Nanobody edits against a Bacillota HNH motif protein

The target is an HNH endonuclease signature motif containing protein from Bacillota, possibly a single domain of it: MLFYDGHKIYMNGDYPAIFLDGENYHVHRLEWQKYNGEIPEGYVIHHKDENKLNWSIENLELLTRGEHIKRHKDVVKRPGVKVIARKGKHKVIFNSIKEAAKFCETHTSCIQKIFKNKQRTANGWFFERG

The starting nanobody, numbered sequentially along its chain, is: QVQLQESGGGLVQAGGSLRLSCAASGYTFSSYVNGWYRQAPGKEREFVAAIYPGGGTNYADSVKGRFTISRDNAKNTVYLQMNSLKPEDTAVYYCAARSLLRRRYAYWGQGTQVTVSS

The predicted pose of the binder on its target:
């Protein structure tokens, strides 16, 4: 059971919050305000390590909504080649050949040979492009 | 029971300095935001400065660089150091307090007059 300033913490979506007088207050926003003052309109408080349970002041920063959106896009900016792997009844989808090779315990070169119809399986897995 | 009492107001020449004090009782500073507001004759009460429990501060644009809010937790006292005073700083200055969880200040002092002559 976690508390913030003597108030029980609940989850409000993905964010730790306290509930008082019918309102939710996100803990990371309260913590930032304690040390830095009022949050200006149009700004949000970002978790530097992307861990929403880590509201330590060192992990918090003030960003405009535009900066915050860019920060999230940079995290997901390079989707790899989609790979579908099948073994028996199991179907797994990977975002890259590298991830598929690691999980299926084979080499990327084997998967590429399968895509080129030069090999049927690798370590018992069938592969196709998604 | 929360009580706030301002002191340190008075008459001062333009360019001069004053230090306002606000003695507080009935709450702990760890949970409260303390603020200063002012009201000149015929004008609405306006925000001057605030200090948050961890030391964060906010200032009105009209006083940035000239006024400094501070707090002494051992004395339960909030201060407003006012430097480079101008005639337009003439007003009744009010000390106020609110919970961090509230936007509205619930507790107000009676006010202290500051008069800046040219």
């Amino acid at each position: 059971m976690l508390f913030y300033d003597g108030h029980k913490i609940y989850m409000n979506g993905d964010y730790p919050a306290i509930f008082l007088d019918g309102e939710n207050y996100h803990v990371h926003r309260l913590e930032w305000q304690k040390y830095n003052g009022e949050i200006p309109e149009g700004y949000v408080i970002h978790h530097k390590d992307e861990n929403k349970l880590n509201w330590s002041i060192e992990n918090l920063e003030l960003l405009t909504r535009g900066e915050h959106i860019k920060r999230h896009k940079d995290v997901v900016k390079r989707p790899g080649v989609k790979v579908i792997a099948r073994k028996g009844k199991h179907k797994v989808i990977f975002n890259s050949i590298k991830e598929a090779a690691k999980f299926c315990e084979t080499h990327t070169s084997c998967i590429q040979k399968i895509f080129k119809n030069k090999q049927r399986t690798a370590n018992g897995w069938f592969f196709e492009r998604g | 029971q929360v009580q706030l009492q301002e002191s340190g107001g008075g008459l001062v020449q333009a360019g001069g300095s004053l230090r306002l004090s606000c003695a507080a009782s009935g709450y702990t500073f760890s949970s409260y935001v303390n603020g200063w507001y002012r009201q000149a004759p015929g004008k609405e009460r306006e925000f001057v400065a605030a200090i948050y429990p961890g030391g964060g501060t906010n200032y009105a644009d009209s006083v940035k660089g000239r006024f400094t809010i501070s707090r002494d937790n051992a004395k339960n006292t909030v201060y407003l150091q006012m430097n480079s005073l101008k005639p337009e700083d003439t007003a009744v200055y009010y000390c106020a307090a609110r919970s961090l969880l509230r936007r509205r200040y619930a507790y107000w002092g009676q006010g202290t007059q500051v008069t800046v002559s040219s």

All structures and binding effects described here are computed predictions, and none has been measured.

Problem: What does the edit N58P, in CDR2, do to the starting nanobody?

Solution: It is predicted to weaken binding, so the starting design remains the incumbent, the best so far. Binder Asn58 lies against Gly37 and Glu38 in a target loop and hydrogen bonds to the Glu38 backbone. The proline variant cannot be placed reliably on the target. Proline has no hydrogen-bond donor and restricts the backbone, either of which could spoil this contact.

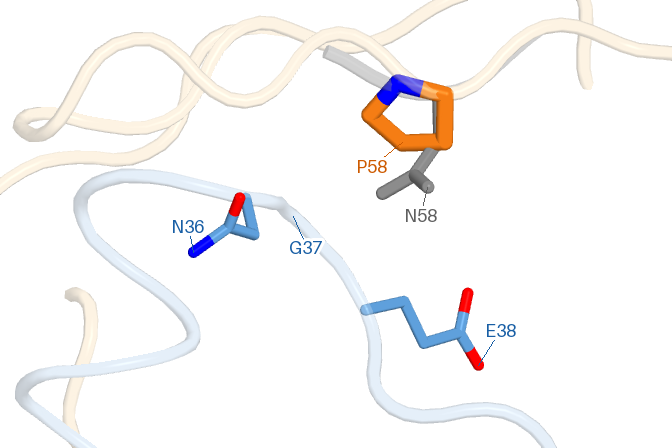
N58P is overlaid on the earlier pose near target Asn36, Gly37 and Glu38, with the old side chain gray, the new one orange and the target's residues blue. Throughout, dashed lines are the polar contacts of just the one model drawn; the discussion ignores those that don't recur across predictions.

Problem: How does N58T/L100M, with one edit in CDR2 and one in CDR3, compare with the incumbent?

Solution: Predicted affinity increases, and both edits are carried forward. Binder Thr58 keeps the hydrogen bond to the target's Glu38 backbone and still rests on that residue, though no longer on Gly37. Binder Met100, like the leucine before it, lies on Leu30 and Lys34 of a target helix. Flexible methionine may fit that surface better, but no new contact accounts for the gain, and neither edit can be credited alone.

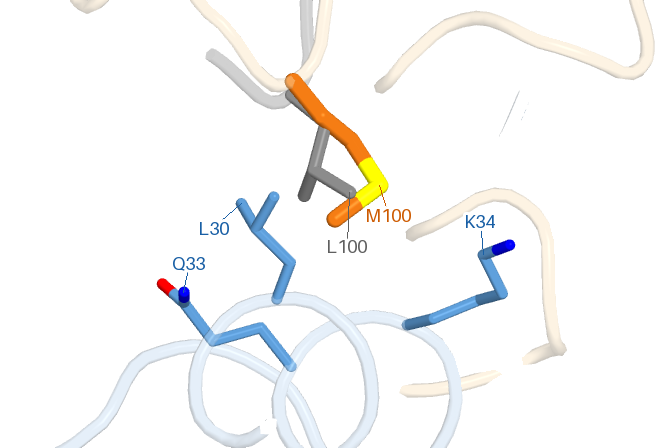
L100M is shown with target Leu30, Gln33 and Lys34.

Problem: What follows from Y52N in CDR2?

Solution: The modelled interaction gets much weaker. In the incumbent, binder Tyr52 spreads over target Gln33, Lys34 and Gly37, where the helix gives way to a loop. With asparagine, no dependable pose emerges. A small amide probably cannot cover the surface that the aromatic ring does.

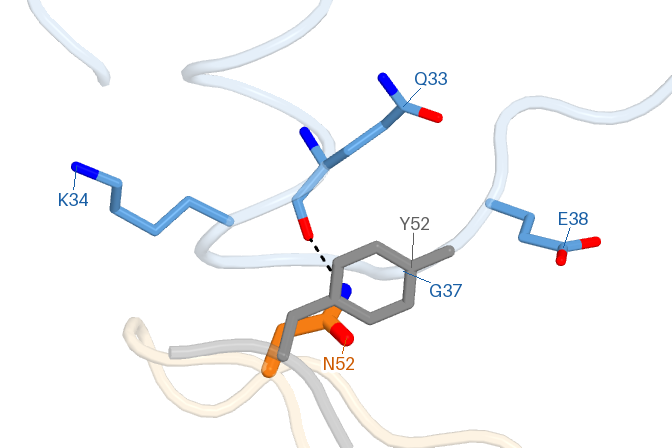
Y52N is shown with target Gln33, Lys34, Gly37 and Glu38.

Problem: How does Y52P fare at the same position?

Solution: It comes out far behind in the prediction. The binder gives up the tyrosine that lies across target Gln33, Lys34 and Gly37, and its placement becomes uncertain. Proline is nonpolar but has little reach, and directly before binder Pro53 it may also distort CDR2.

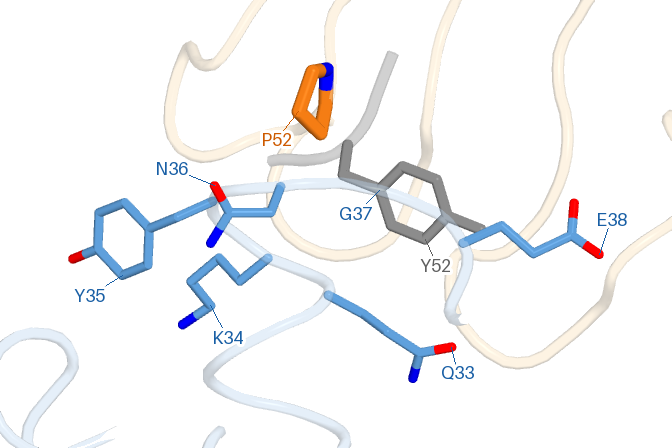
Y52P is shown with the target stretch from Gln33 to Glu38.

Problem: What is the effect of P53Y, one residue further along CDR2?

Solution: This edit is predicted to be strongly deleterious. Binder Pro53 only grazes target Lys34, yet the tyrosine variant has no trustworthy pose. So faint a contact explains little. Proline may instead hold the turn that presents the next glycines to the target, or tyrosine may be too bulky here.

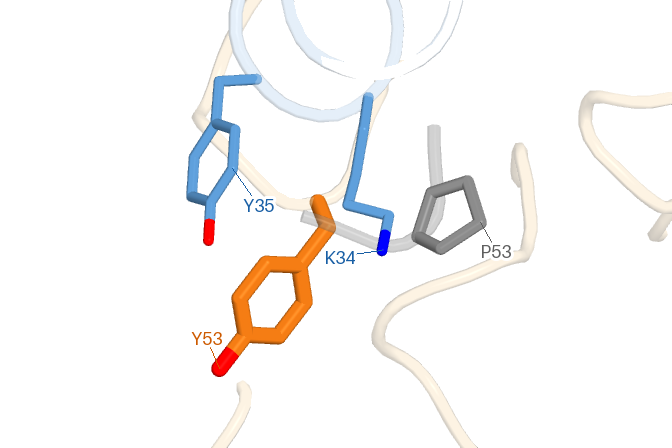
P53Y is shown with target Lys34 and Tyr35.

Problem: Does the CDR2 pair Y52W/G56A help or hurt?

Solution: Predicted affinity decreases sharply. In the incumbent, binder Tyr52 covers target Gln33, Lys34 and Gly37, while binder Gly56 forms backbone-to-backbone hydrogen bonds with target Lys34 and Tyr35. The variant settles into no convincing arrangement. Tryptophan may be too large, or the alanine methyl may crowd the close backbone approach; the pair cannot separate these possibilities.

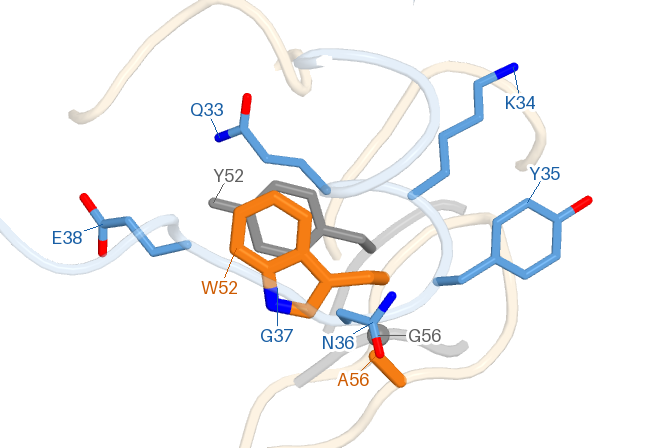
Y52W/G56A is shown with the target stretch from Gln33 to Glu38.

Problem: Where does Y52Q/G54S, also in CDR2, stand against the incumbent?

Solution: It falls far behind in the prediction, with no reliable pose. Glutamine replaces the binder ring that rests on target Gln33, Lys34 and Gly37, and serine replaces a glycine whose backbone bonds to that of target Lys34. The earlier single edits of Tyr52 suggest that losing the ring could be enough, so the effect of serine is unknown.

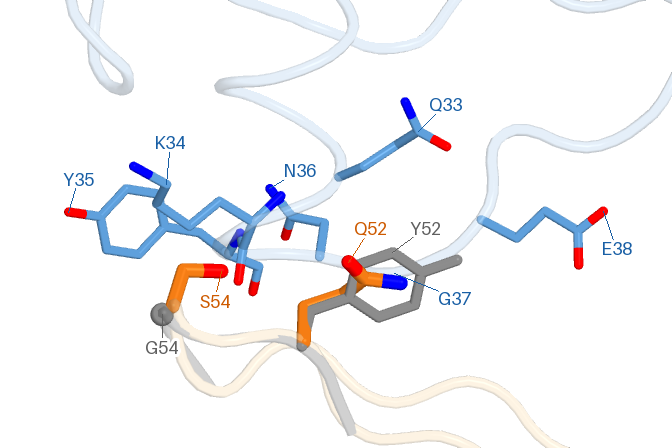
Y52Q/G54S is overlaid on the earlier pose beside target Gln33 to Glu38.

Problem: What happens with Y52L/L101I, which spans CDR2 and CDR3?

Solution: The pair is predicted to weaken binding. Besides removing Tyr52, it alters binder Leu101, which nestles among target His7, Leu20, Tyr25 and Leu30 and hydrogen bonds to Tyr25 through its backbone. The variant's position on the target is unresolved. Both replacements are hydrophobic, so shape may be the issue: leucine lacks a flat ring, and isoleucine branches closer to the backbone. Either could be responsible.

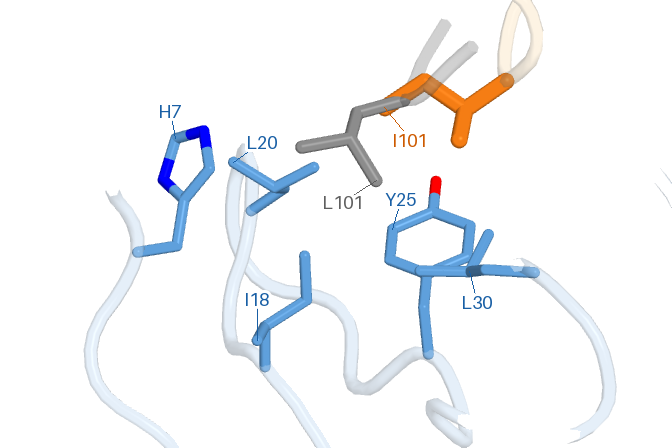
L101I is shown with target His7, Ile18, Leu20, Tyr25 and Leu30.

Problem: What does G54E do in CDR2?

Solution: It is predicted to be neutral, and the incumbent stays. Binder Glu54 keeps the glycine's backbone hydrogen bond to target Lys34 and adds packing against Lys34 and Tyr35. Elsewhere, binder Pro53 now rests on target Lys34, and binder Leu101 reaches target Ile18. The position evidently has room for a side chain, but extra contacts need not bring a predicted gain.

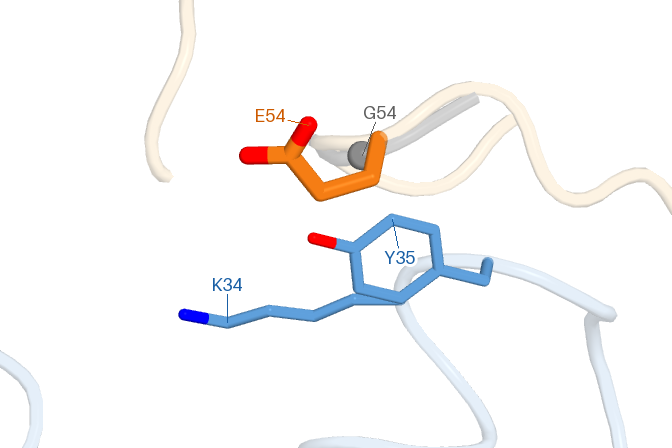
G54E is shown with target Lys34 and Tyr35.

Problem: How does L101V in CDR3 change the picture?

Solution: The modelled interaction gets weaker. Binder Val101 touches target His7, Ile18 and Leu20, but loses leucine's packing on Tyr25 and Leu30 as well as the backbone hydrogen bond to Tyr25. The shorter, beta-branched side chain seems unable to span this largely hydrophobic patch.

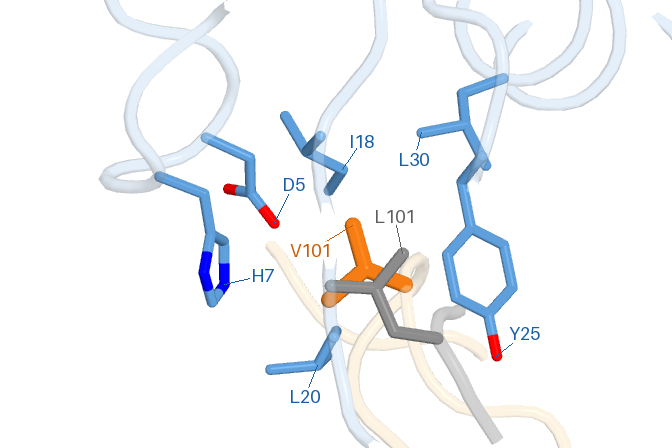
L101V is shown with target Asp5, His7, Ile18, Leu20, Tyr25 and Leu30.

Problem: What is the result of G54K in CDR2?

Solution: It is predicted to strengthen binding, and the variant becomes the incumbent. Binder Lys54 retains the backbone hydrogen bond to target Lys34 and lies along Lys34 and Tyr35, while binder Pro53 settles onto target Lys34. Glutamate made these same contacts without benefit, so they do not explain the difference. Lysine's longer hydrocarbon stem or its positive charge may suit the site better.

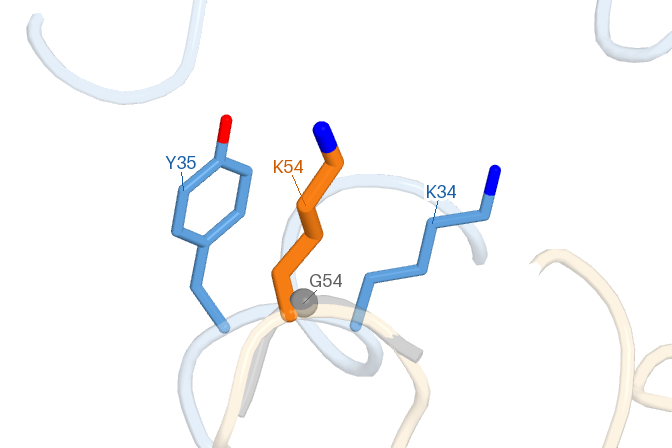
G54K is shown with target Lys34 and Tyr35.

Problem: How does the new incumbent respond to G56L in CDR2?

Solution: Predicted affinity decreases steeply. Binder Gly56 comes close enough to bond backbone to backbone with target Lys34 and Tyr35, whereas the leucine variant finds no credible pose. A bulky side chain probably blocks that approach or disfavors a turn that glycine adopts easily.

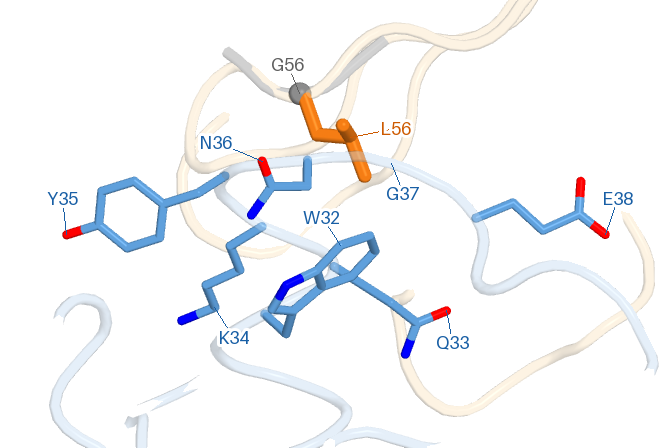
G56L is overlaid on the earlier pose beside target Trp32 to Glu38.

Problem: What comes of combining two CDR2 edits as Y52P/K54R?

Solution: The combination is predicted to be highly deleterious. It removes the binder ring from target Gln33, Lys34 and Gly37 and swaps the lysine lying on target Lys34 and Tyr35 for another long cation. No clear binding mode results. Y52P alone already caused a large predicted loss, so little can be concluded about arginine.

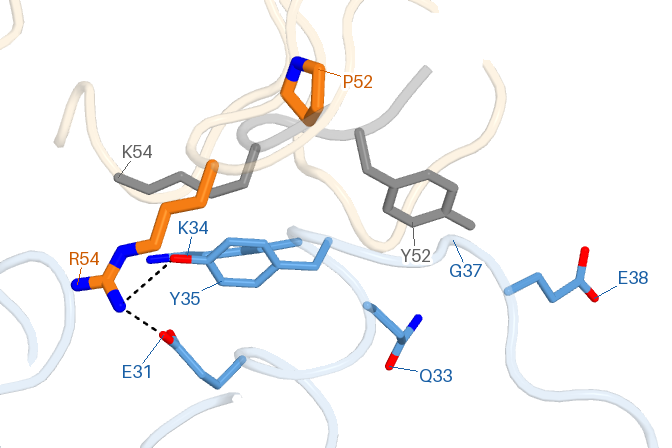
Y52P/K54R is shown with target Glu31, Gln33, Lys34, Tyr35, Gly37 and Glu38.

Problem: How does S31T/G55D, in CDR1 and CDR2, compare with the incumbent?

Solution: It comes out ahead in the prediction, and both edits are kept. Binder residue 31 makes no consistent target contact as serine or as threonine. Binder Asp55 preserves the glycine's backbone hydrogen bond to target Lys34. The contacts therefore leave the gain unexplained. Aspartate might steady the turn or benefit from the nearby positive charge, but no salt bridge appears, and neither edit is tested alone.

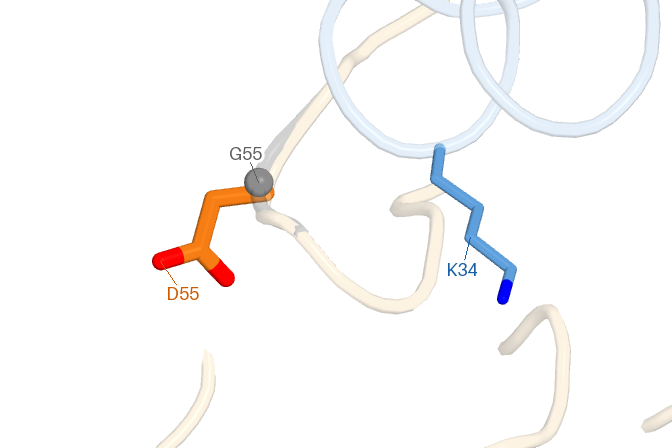
G55D is shown beside target Lys34, with the old binder overlaid on the new pose.

Problem: What do two alanines, G56A/L101A, do in CDR2 and CDR3?

Solution: They are predicted to weaken binding greatly. Binder Ala56 touches target Tyr35 and Asn36 but loses the backbone hydrogen bond to Lys34. Binder Ala101 keeps its packing and backbone bond with target Tyr25, yet gives up His7, Ile18, Leu20 and Leu30.

Other binder residues are affected too: Asp55 and Thr58 lose their hydrogen bonds to target Lys34 and Glu38, and Tyr52 leaves target Gln33, which Met100 now touches. Plausibly one methyl displaces CDR2 while the other underfills the hydrophobic patch, though their shares of the loss are unknown.

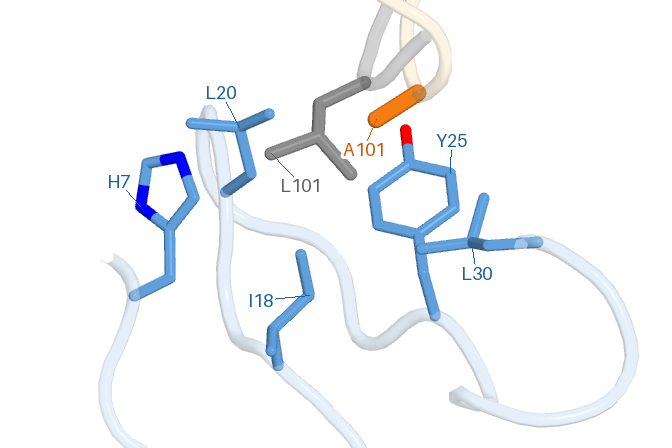
L101A is shown with target His7, Ile18, Leu20, Tyr25 and Leu30.

Problem: What is the effect of Y52R in CDR2?

Solution: The modelled interaction becomes far weaker. The nanobody adopts a different pose, in which its Arg52 touches target Asp21 instead of Gln33, Lys34 and Gly37. A flexible, charged side chain appears to be a poor substitute for the ring that supports the original arrangement.

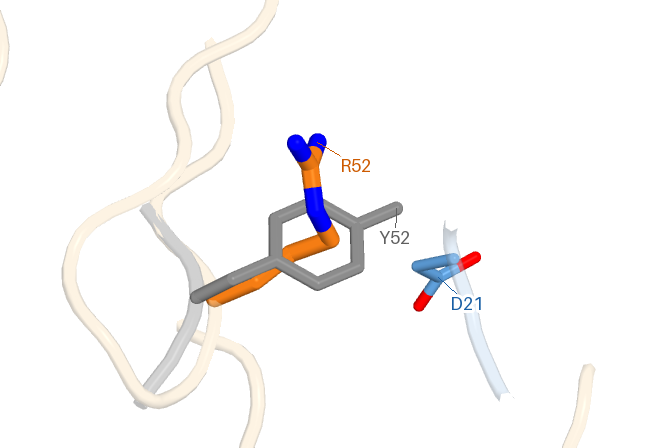
Y52R is shown beside target Asp21, with the old binder overlaid on the new pose.

Problem: How does T57I/L101K, in CDR2 and CDR3, fare?

Solution: Predicted affinity drops by a wide margin, and the variant cannot be positioned with confidence. Binder Thr57 only brushes target Asn36 and Gly37, whereas binder Leu101 fills the patch formed by target His7, Ile18, Leu20, Tyr25 and Leu30. Placing a charge there is the likelier cause, although isoleucine may contribute.

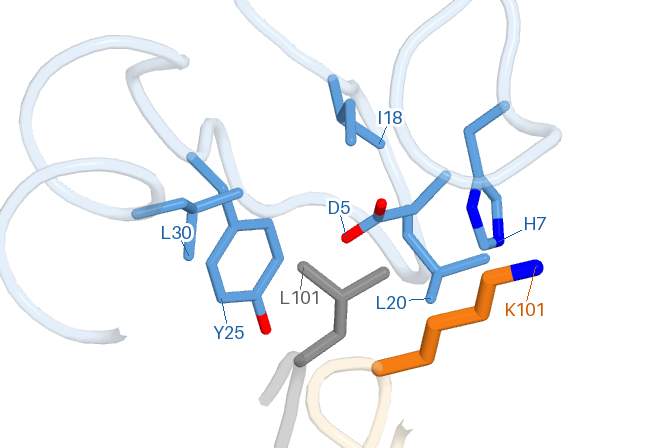
L101K is overlaid on the earlier pose among target Asp5, His7, Ile18, Leu20, Tyr25 and Leu30.

The best design overall carries S31T/G54K/G55D/N58T/L100M. It comes out far ahead of the start in the prediction, with a moderately confident modelled interface.

Its sequence is: QVQLQESGGGLVQAGGSLRLSCAASGYTFSTYVNGWYRQAPGKEREFVAAIYPKDGTTYADSVKGRFTISRDNAKNTVYLQMNSLKPEDTAVYYCAARSMLRRRYAYWGQGTQVTVSS

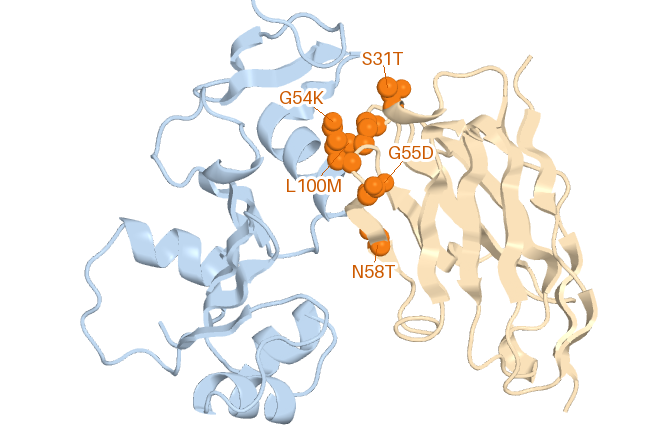
The whole final complex is shown with the target pale blue, the binder pale orange and the side chains that differ from the start as orange spheres.

The predictions favor a binder that holds two neighboring parts of this target. At the helix end and loop from target Gln33 to Glu38, they favor tyrosine at binder position 52, proline at 53 and glycine at 56, with the backbone of residues 54 to 56 hydrogen bonding to target Lys34. Position 54 has room for a long side chain, with lysine preferred over glutamate or glycine. Position 55 accepts aspartate, and 58 suits a small polar residue, such as threonine, that can bond to the target's Glu38 backbone.

In CDR3, the predictions favor leucine at 101 to fill the patch around target Ile18, Leu20 and Tyr25, with a hydrophobic residue such as methionine at 100 lying on target Leu30 and Lys34. Binder Arg102 forms a salt bridge with target Asp21, though no variant tests its value. The edits to avoid, on these predictions, are replacing Tyr52, putting a bulky ring at 53, adding a side chain at 56, placing proline at 58, and shortening or probably charging residue 101.